# Tuning a nanobody against a DUF6985 protein

The starting design is a 120-residue nanobody that lies along the helices and a strand of a DUF6985 domain-containing protein from Ruminococcus albus. Every structure and binding effect here is computed rather than measured.

Target sequence: MSIVKKNYEYDGAWFGKEKVSFNGRVYEVDVQIDSDDEENIPDDAKEVLTDLLNNMENYSSKVAESILDYYNDRRDELGYSDEENPDYPEVNTAEEILDMVSLIGITVPD

Starting nanobody: QVQLQESGGGLVQPGGSLRLSCAASGLTGLVTFMSWYRQAPGKERELVATTNLNLDFTQYADSVKGRFTISRDNAKNTVSLQMNSLKPEDTAVYYCNLFSIRVSGTYEYWGQGTQVTVSS

Structure prediction before any mutation:
């Protein structure tokens, strides 16, 4: 899969859309490529993004477990009871957390 | 190296407003949470609000819901906390926190803090 400049627009950074498979689910994500180069997307940024998109499934299970861990830690810090807060319900598996949130964006740093 | 630059603290009367900003440079990971914490004198640091740069996720402490809004500026890698209807109990040092999830592990970064004082 290759990154094509004409599918991106510059507005302080390069912005485009890509499809990514994450933990067996397909998302259309907004991609932000941080760069001061207003004329061309840097080649090294294209390489980073391409590798990420091609290998996301290899990472996704571990990342999803980390999202779950963060979610539960912050839930405890915010003081929510598990049965009374529809905005922050109790969640016990990575699959459950991915039912509640969607991957919407990827940023490639400068 | 990730760096966090906070701004926007100050002195304000009850009922007033302030806007805090936190600019991140260096890294935004695969999944990055950005949060505001606060610590009042004699109290433990507490989570105020959190959002995510990659997920549609935003949460607030009950004590600030409806009054505070966390938001982000995608092009500037900046997270802001709009604080309205401020009360004396909101007086604290406010800290920006960045929690990055990468393949190699998880990484946490803290800002230096900015003082918010709500007083008559």
């Amino acid at each position: 899969m290759s990154i094509v400049k004409k599918n991106y627009e510059y507005d302080g950074a390069w912005f485009g859309k890509e499809k990514v498979s994450f933990n067996g689910r397909v998302y259309e994500v907004d991609v932000q490529i941080d760069s001061d180069d207003e004329e061309n997307i840097p080649d090294d940024a294209k390489e980073v993004l391409t590798d990420l998109l091609n290998n996301m499934e290899n990472y996704s299970s571990k990342v999803a477990e980390s999202i779950l861990d963060y979610y539960n830690d912050r839930r405890d810090e915010l003081g929510y009871s598990d049965e009374e807060n529809p905005d922050y319900p109790e969640v016990n598996t990575a699959e459950e957390i991915l039912d509640m949130v969607s991957l919407i964006g990827i940023t490639v740093p400068d | 190296q990730v760096q966090l630059q906070e701004s926007g603290g100050g002195l304000v009367q009850p009922g007033g407003s302030l806007r805090l900003s936190c600019a991140a440079s260096g890294l935004t990971g695969l999944v990055t949470f950005m949060s505001w914490y606060r610590q009042a004198p004699g109290k433990e640091r507490e989570l105020v609000a959190t959002t995510n740069l990659n997920l549609d996720f935003t949460q607030y402490a009950d004590s600030v819901k409806g009054r505070f809004t966390i938001s982000r500026d995608n092009a500037k890698n900046t997270v802001s906390l709009q604080m309205n209807s401020l009360k004396p109990e909101d007086t604290a040092v406010y800290y920006c926190n960045l929690f990055s999830i990468r393949v190699s592990g998880t990484y946490e970064y803290w800002g230096q803090g900015t003082q918010v004082t709500v007083s008559s």

Numbering runs sequentially along each chain, without an antibody scheme. The binder's CDR1 and CDR3 cover a helical face of the target that includes V63, I67 and Y70. CDR2 pairs backbone to backbone with the target's S102, I104 and G105, while framework residues Y37 and L47 meet its R74 and E77. Each round mutates the current lead, the best design so far, and is compared with it.

## 1. What does arginine do at position 27?

L27->R, in CDR1, is predicted to improve binding. Leucine only grazes the target's P109, whereas arginine rests against it, perhaps because its longer side chain reaches further. R27 is carried forward.

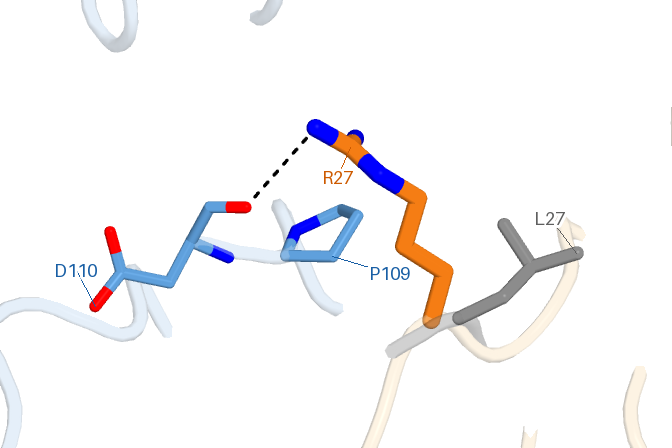
L27->R beside the target's P109 and D110, with the old side chain gray, the new one orange and target residues blue. The close-ups each come from a single predicted structure, whose polar contacts are dashed; the discussion ignores those that don't recur across predictions.

## 2. How does serine compare with arginine at 102?

R102->S, in CDR3, leaves predicted binding about the same. The arginine has no lasting contact with the target and serine merely brushes its V63, so little seems at stake. The lead is unchanged.

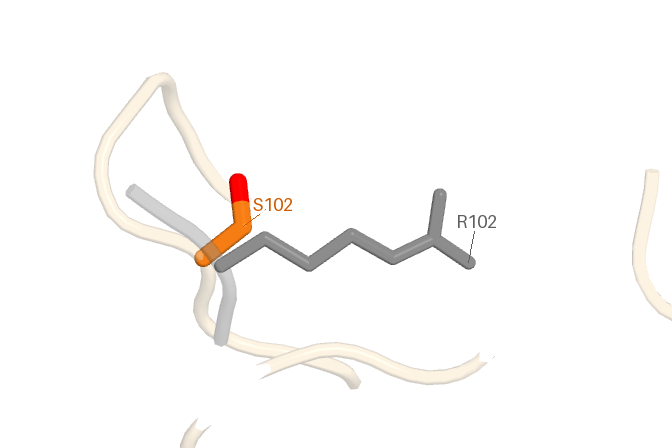
R102->S, with no target residue near enough to draw.

## 3. What happens with tyrosine at 50?

T50->Y, in CDR2, scores level with the current lead. Threonine's hydrogen bond to the target's Y70 gives way to a ring lying against Y70 and R74, and the binder's S35 also loses its bond to Y70. The gains and losses may cancel. T50 stays.

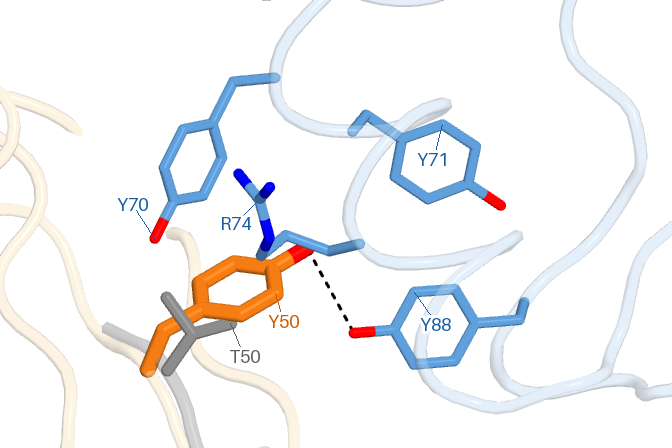
T50->Y among the target's Y70, Y71, R74 and Y88.

## 4. What does a positive charge do at 103?

V103->R, in CDR3, brings no clear predicted change. Arginine keeps valine's contact with the target's Y59 and adds a salt bridge to its D51. Exposed charges are already well satisfied by water, which may be why the pair adds little. Valine remains.

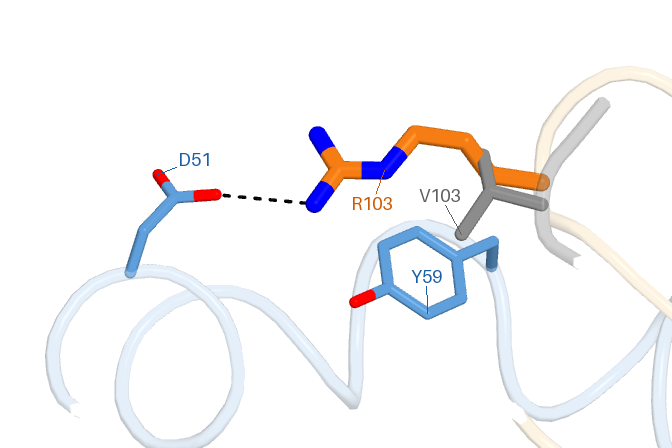
V103->R with the target's D51 and Y59.

## 5. Does a hydroxyl matter at 57?

With F57->Y, in CDR2, predicted binding holds steady. The ring stays against the target's V101 and trades its Y71 for Y70. The hydroxyl finds no hydrogen-bond partner on the target, and F57 is kept.

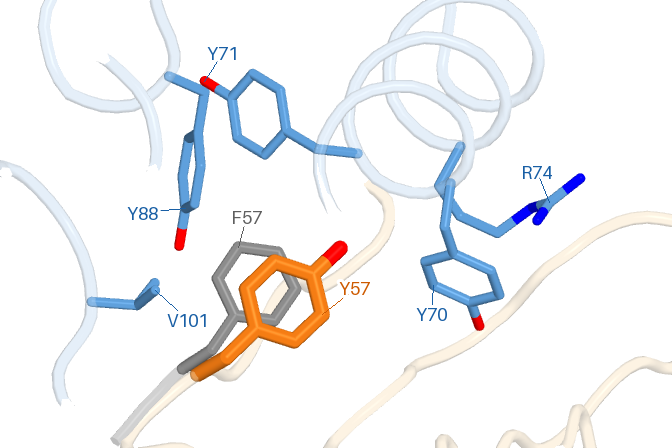
F57->Y near the target's Y70, Y71, R74, Y88 and V101.

## 6. How does serine fare at 52?

N52->S, in CDR2, gives a predicted gain and joins the lead. Neither residue makes steady contact with the target. Elsewhere, the binder's L30 moves from the target's Y59 to M56, and its V31 leaves the target's V63. The same L30 shift appears in rounds 2 and 5 without benefit, so the contacts do not explain this result.

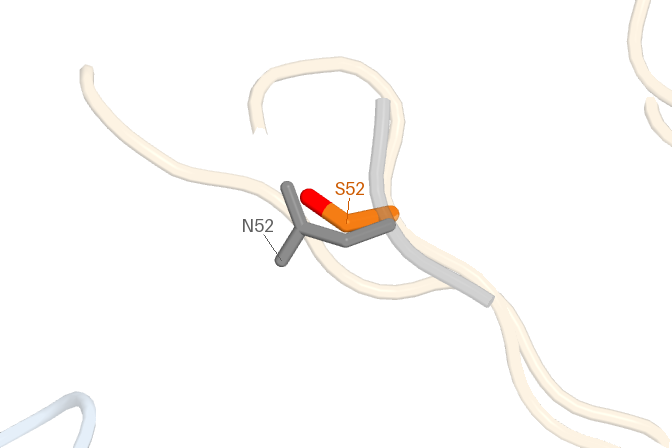
N52->S, with no target residue within drawing range.

## 7. What do tyrosine 50 and serine 102 do together?

T50->Y + R102->S is predicted to bind more tightly, and both mutations are carried forward. As before, Y50 replaces a hydrogen bond to the target's Y70 with packing against Y70 and R74, while the binder's S102 skims the target's V63.

The binder's L30 also gains a backbone hydrogen bond with the target's T107, and its Q59 bonds to the target's Y80, though S35 and N54 each give up a bond. Each mutation was neutral alone, before S52 arrived, so the gain may depend on the pairing or on that new background.

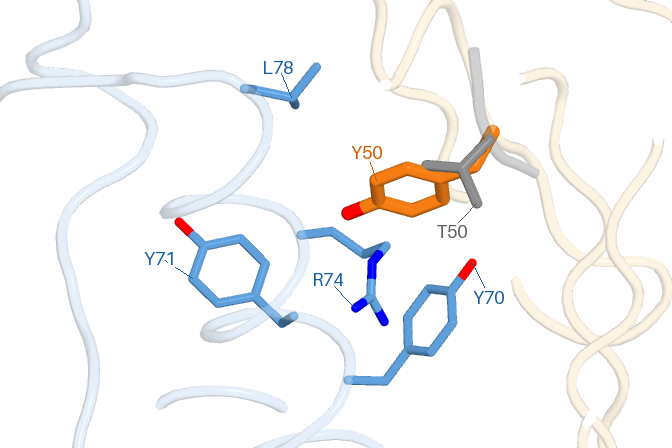
T50->Y, one mutation of the pair, with the target's Y70, Y71, R74 and L78.

## 8. How does isoleucine compare with glutamine at 59?

Q59->I, in CDR2, is expected to bind about as well as the current lead. Isoleucine preserves the contact with the target's Y88 but cannot hydrogen bond to its Y80, suggesting that bond is dispensable. Q59 stays.

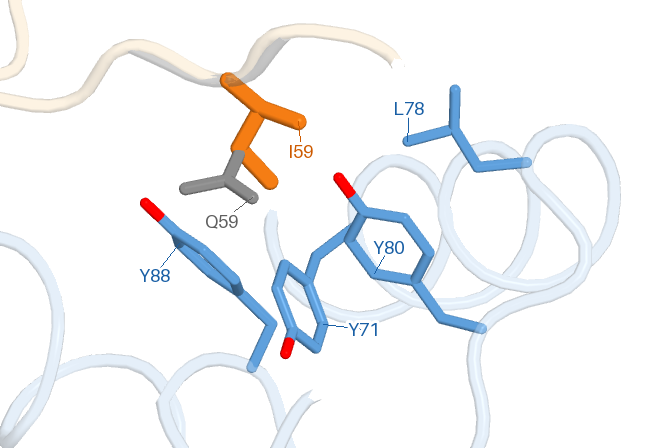
Q59->I alongside the target's Y71, L78, Y80 and Y88.

## 9. What does serine do at 50?

Y50->S scores below the current lead. Serine hydrogen bonds to the target's Y70 but gives up the ring's packing against Y70 and R74, and the backbone bond from the binder's L30 to the target's T107 disappears. In this background, a small polar group seems a poor trade for the ring. Y50 remains.

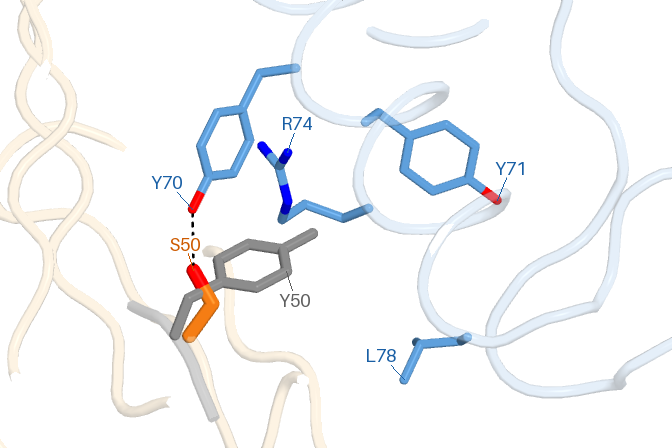
Y50->S with the target's Y70, Y71, R74 and L78.

## 10. What happens when position 101 turns polar?

I101->S, in CDR3, is predicted to impair binding. Isoleucine sits against the target's V63, S66 and I67, while serine offers only a hydrogen bond to S66. The binder's L30 also loses its hold on the target's L52, I106 and T107. This largely greasy patch probably needs a nonpolar partner, and I101 is kept.

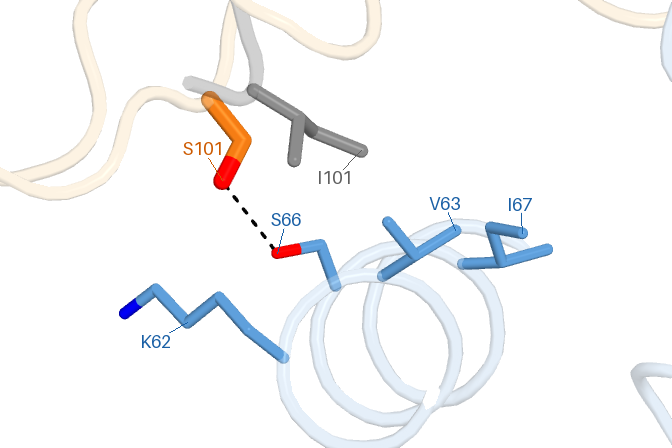
I101->S facing the target's K62, V63, S66 and I67.

## 11. How do isoleucine 50 and phenylalanine 55 fare?

Y50->I + L55->F, both in CDR2, is expected to be a weaker binder. I50 still meets the target's Y70 and R74. F55 keeps leucine's partners on the target, I67, V101 and L103, and adds F22, L98 and S102, but the binder's L30 slips off the target's I106 and T107. The larger ring may nudge the binder out of place, though the mutations cannot be separated. Neither is adopted.

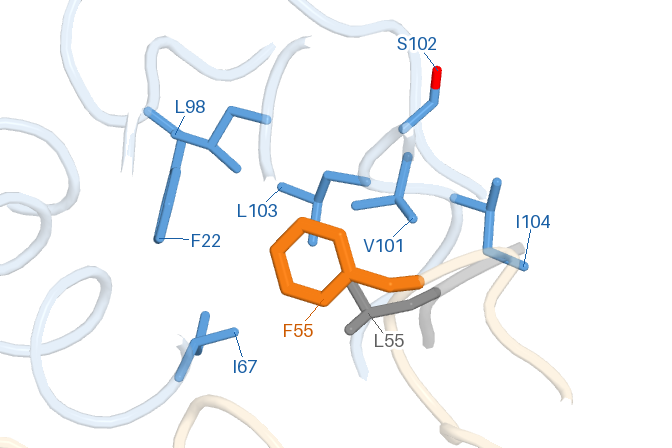
L55->F amid the target's F22, I67, L98 and V101 through I104.

## 12. And leucine at 59?

Q59->L makes no appreciable difference to predicted binding. Leucine drops the hydrogen bond to the target's Y80 and nestles against its L78 and Y88. As with isoleucine, the position appears content with a nonpolar side chain. The lead keeps glutamine.

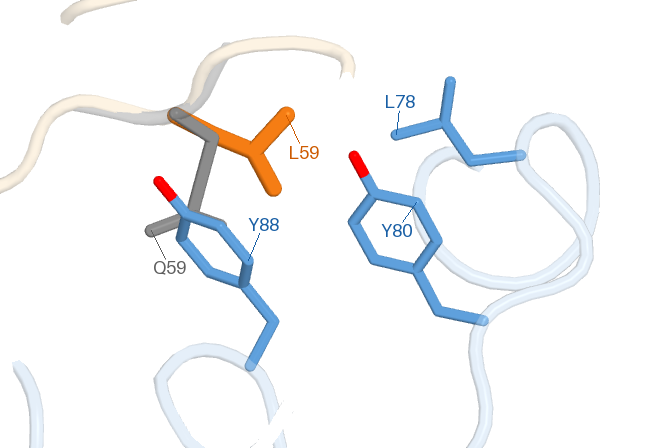
Q59->L beside the target's L78, Y80 and Y88.

## 13. What does swapping a ring for serine do at 33?

F33->S, in CDR1, produces a large predicted loss. Serine still touches the target's Y70, but with far less surface than phenylalanine. The binder's Y50 picks up the target's Y88, while its L30 loses the target's I106 and T107. The ring likely helps seat the whole interface, and it stays.

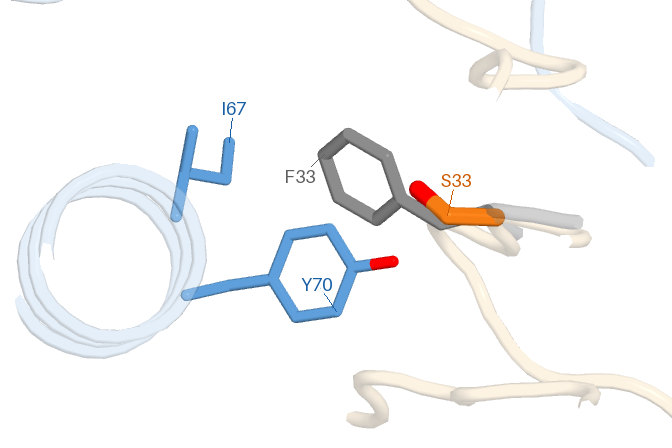
F33->S next to the target's I67 and Y70.

## 14. What about polar residues at 30 and 55?

L30->N + L55->R is predicted to bind much more weakly. In CDR1, N30 retains the backbone bond to the target's T107 but loses leucine's packing with L52, M56 and I106. R55 leaves the target's I67 and V101, forms a salt bridge with its D30 and lies along S102 through I104.

The backbone pairing of the binder's N54 and D56 with the target also breaks. Losing that pairing along with hydrophobic contact plausibly outweighs the salt bridge, although neither mutation can be blamed alone. Both leucines remain.

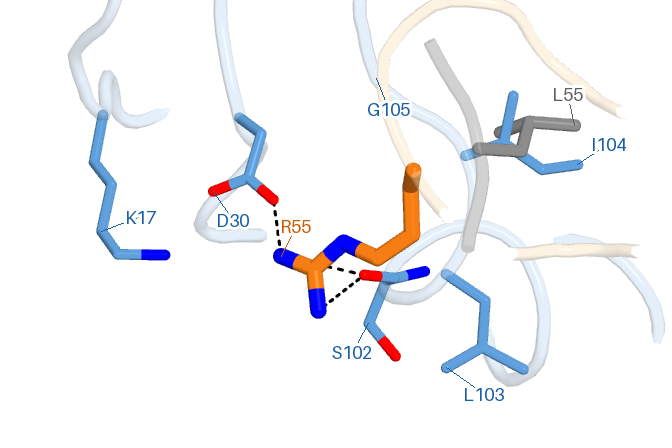
L55->R, with the old binder overlaid on the new pose, near the target's K17, D30 and S102 through G105.

## 15. How do alanine 54 and isoleucine 55 compare with the lead?

N54->A + L55->I, in CDR2, comes out as a predicted loss. Alanine preserves the backbone bonds to the target's I104 and G105 but lacks asparagine's packing against G105 and hydrogen bond to T107. I55 keeps leucine's partners and adds the target's S102. Either the missing amide or isoleucine's different branching could be responsible, and the pair is set aside.

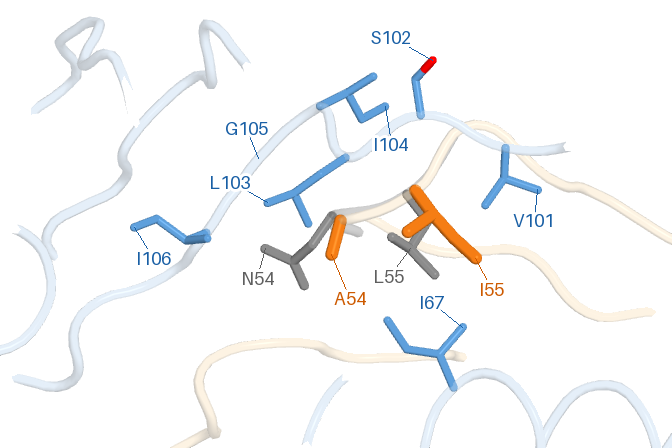
N54->A + L55->I along the target's I67 and V101 through I106.

## 16. Does the length of the acid at 56 matter?

D56->E, in CDR2, scores on a par with the current lead. Both residues share a backbone bond with the target's S102 and lean on its I104. A main-chain bond needs no particular side chain, which fits the result. D56 stays.

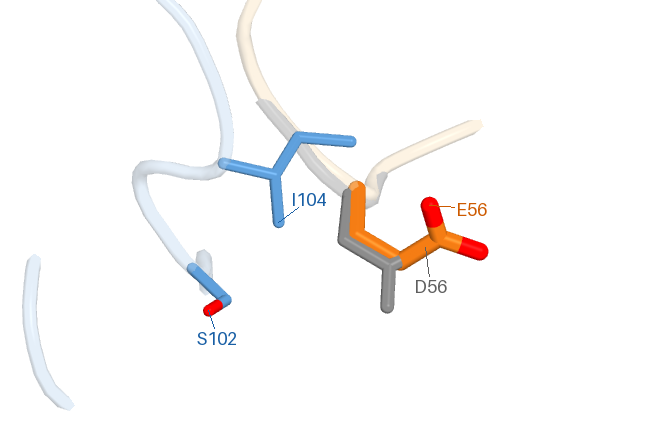
D56->E with the target's S102 and I104.

## 17. What does an aromatic ring do at 30?

L30->F is predicted to weaken binding. Phenylalanine keeps the target's L52, M56 and I106 and reaches its F22 and V63 too, but the backbone bond to T107 is gone. The ring may be too bulky to let the main chain sit close. Leucine is retained.

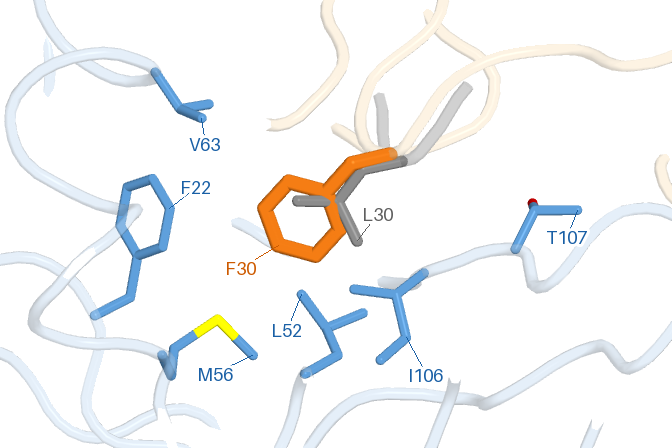
L30->F among the target's F22, L52, M56, V63, I106 and T107.

## 18. What happens if position 50 returns to threonine?

Y50->T scores below the current lead, so tyrosine stays. The binder's T50 and S35 regain their hydrogen bonds to the target's Y70, but the ring's packing against Y70 and R74 goes, as do the bonds from the binder's L30 and N54 to the target's T107. This isolates Y50 as a contributor once S52 and S102 are in the binder, even though it was neutral in round 3.

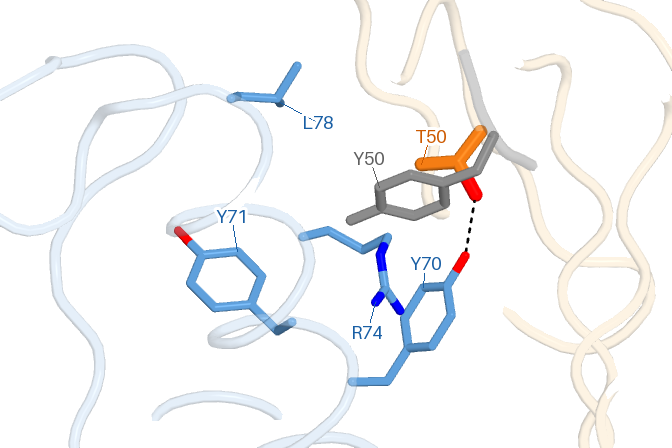
Y50->T with the target's Y70, Y71, R74 and L78.

## The resulting design

The best design is the lead from round 7, carrying L27->R + T50->Y + N52->S + R102->S. It scores far above the starting nanobody, and its interface is modelled with confidence.

Final nanobody: QVQLQESGGGLVQPGGSLRLSCAASGRTGLVTFMSWYRQAPGKERELVAYTSLNLDFTQYADSVKGRFTISRDNAKNTVSLQMNSLKPEDTAVYYCNLFSISVSGTYEYWGQGTQVTVSS

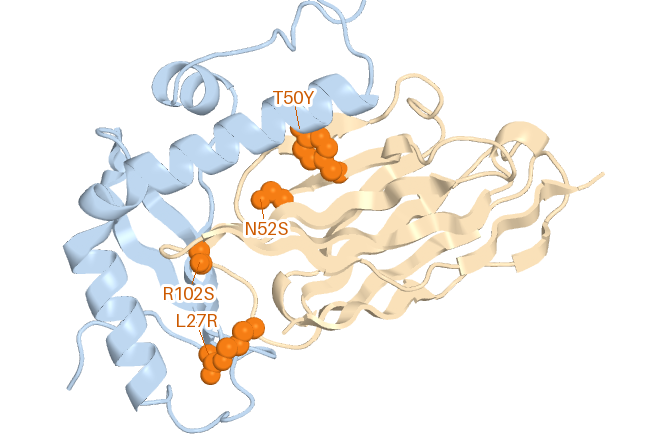
The whole final complex, with the target pale blue, the binder pale orange and side chains that differ from the start as orange spheres.

## What this target wants from a binder

The predictions favor aromatic cover for the target's Y70: phenylalanine at binder position 33 and, alongside serines at 52 and 102, tyrosine at 50, which also reaches the target's R74. They favor aliphatic side chains on the hydrophobic patches, with the binder's L30 against L52, M56 and I106, its I101 against V63 and I67, and its L55 against I67, V101 and L103. The support for L55 and N54 comes only from paired mutations.

Backbone pairing appears worth protecting, both from binder positions 54 and 56 to the target's S102, I104 and G105, and from position 30 to its T107. Arginine is favored at binder position 27, beside the target's P109 and D110. Positions 56, 57, 59 and 103 tolerate the substitutions tried.

The predictions discourage small polar residues at 33, 50 and 101, a bulky ring at 30, and making both 30 and 55 polar. Extra contacts or a new salt bridge do not by themselves promise a predicted gain, particularly when backbone pairing is lost in exchange.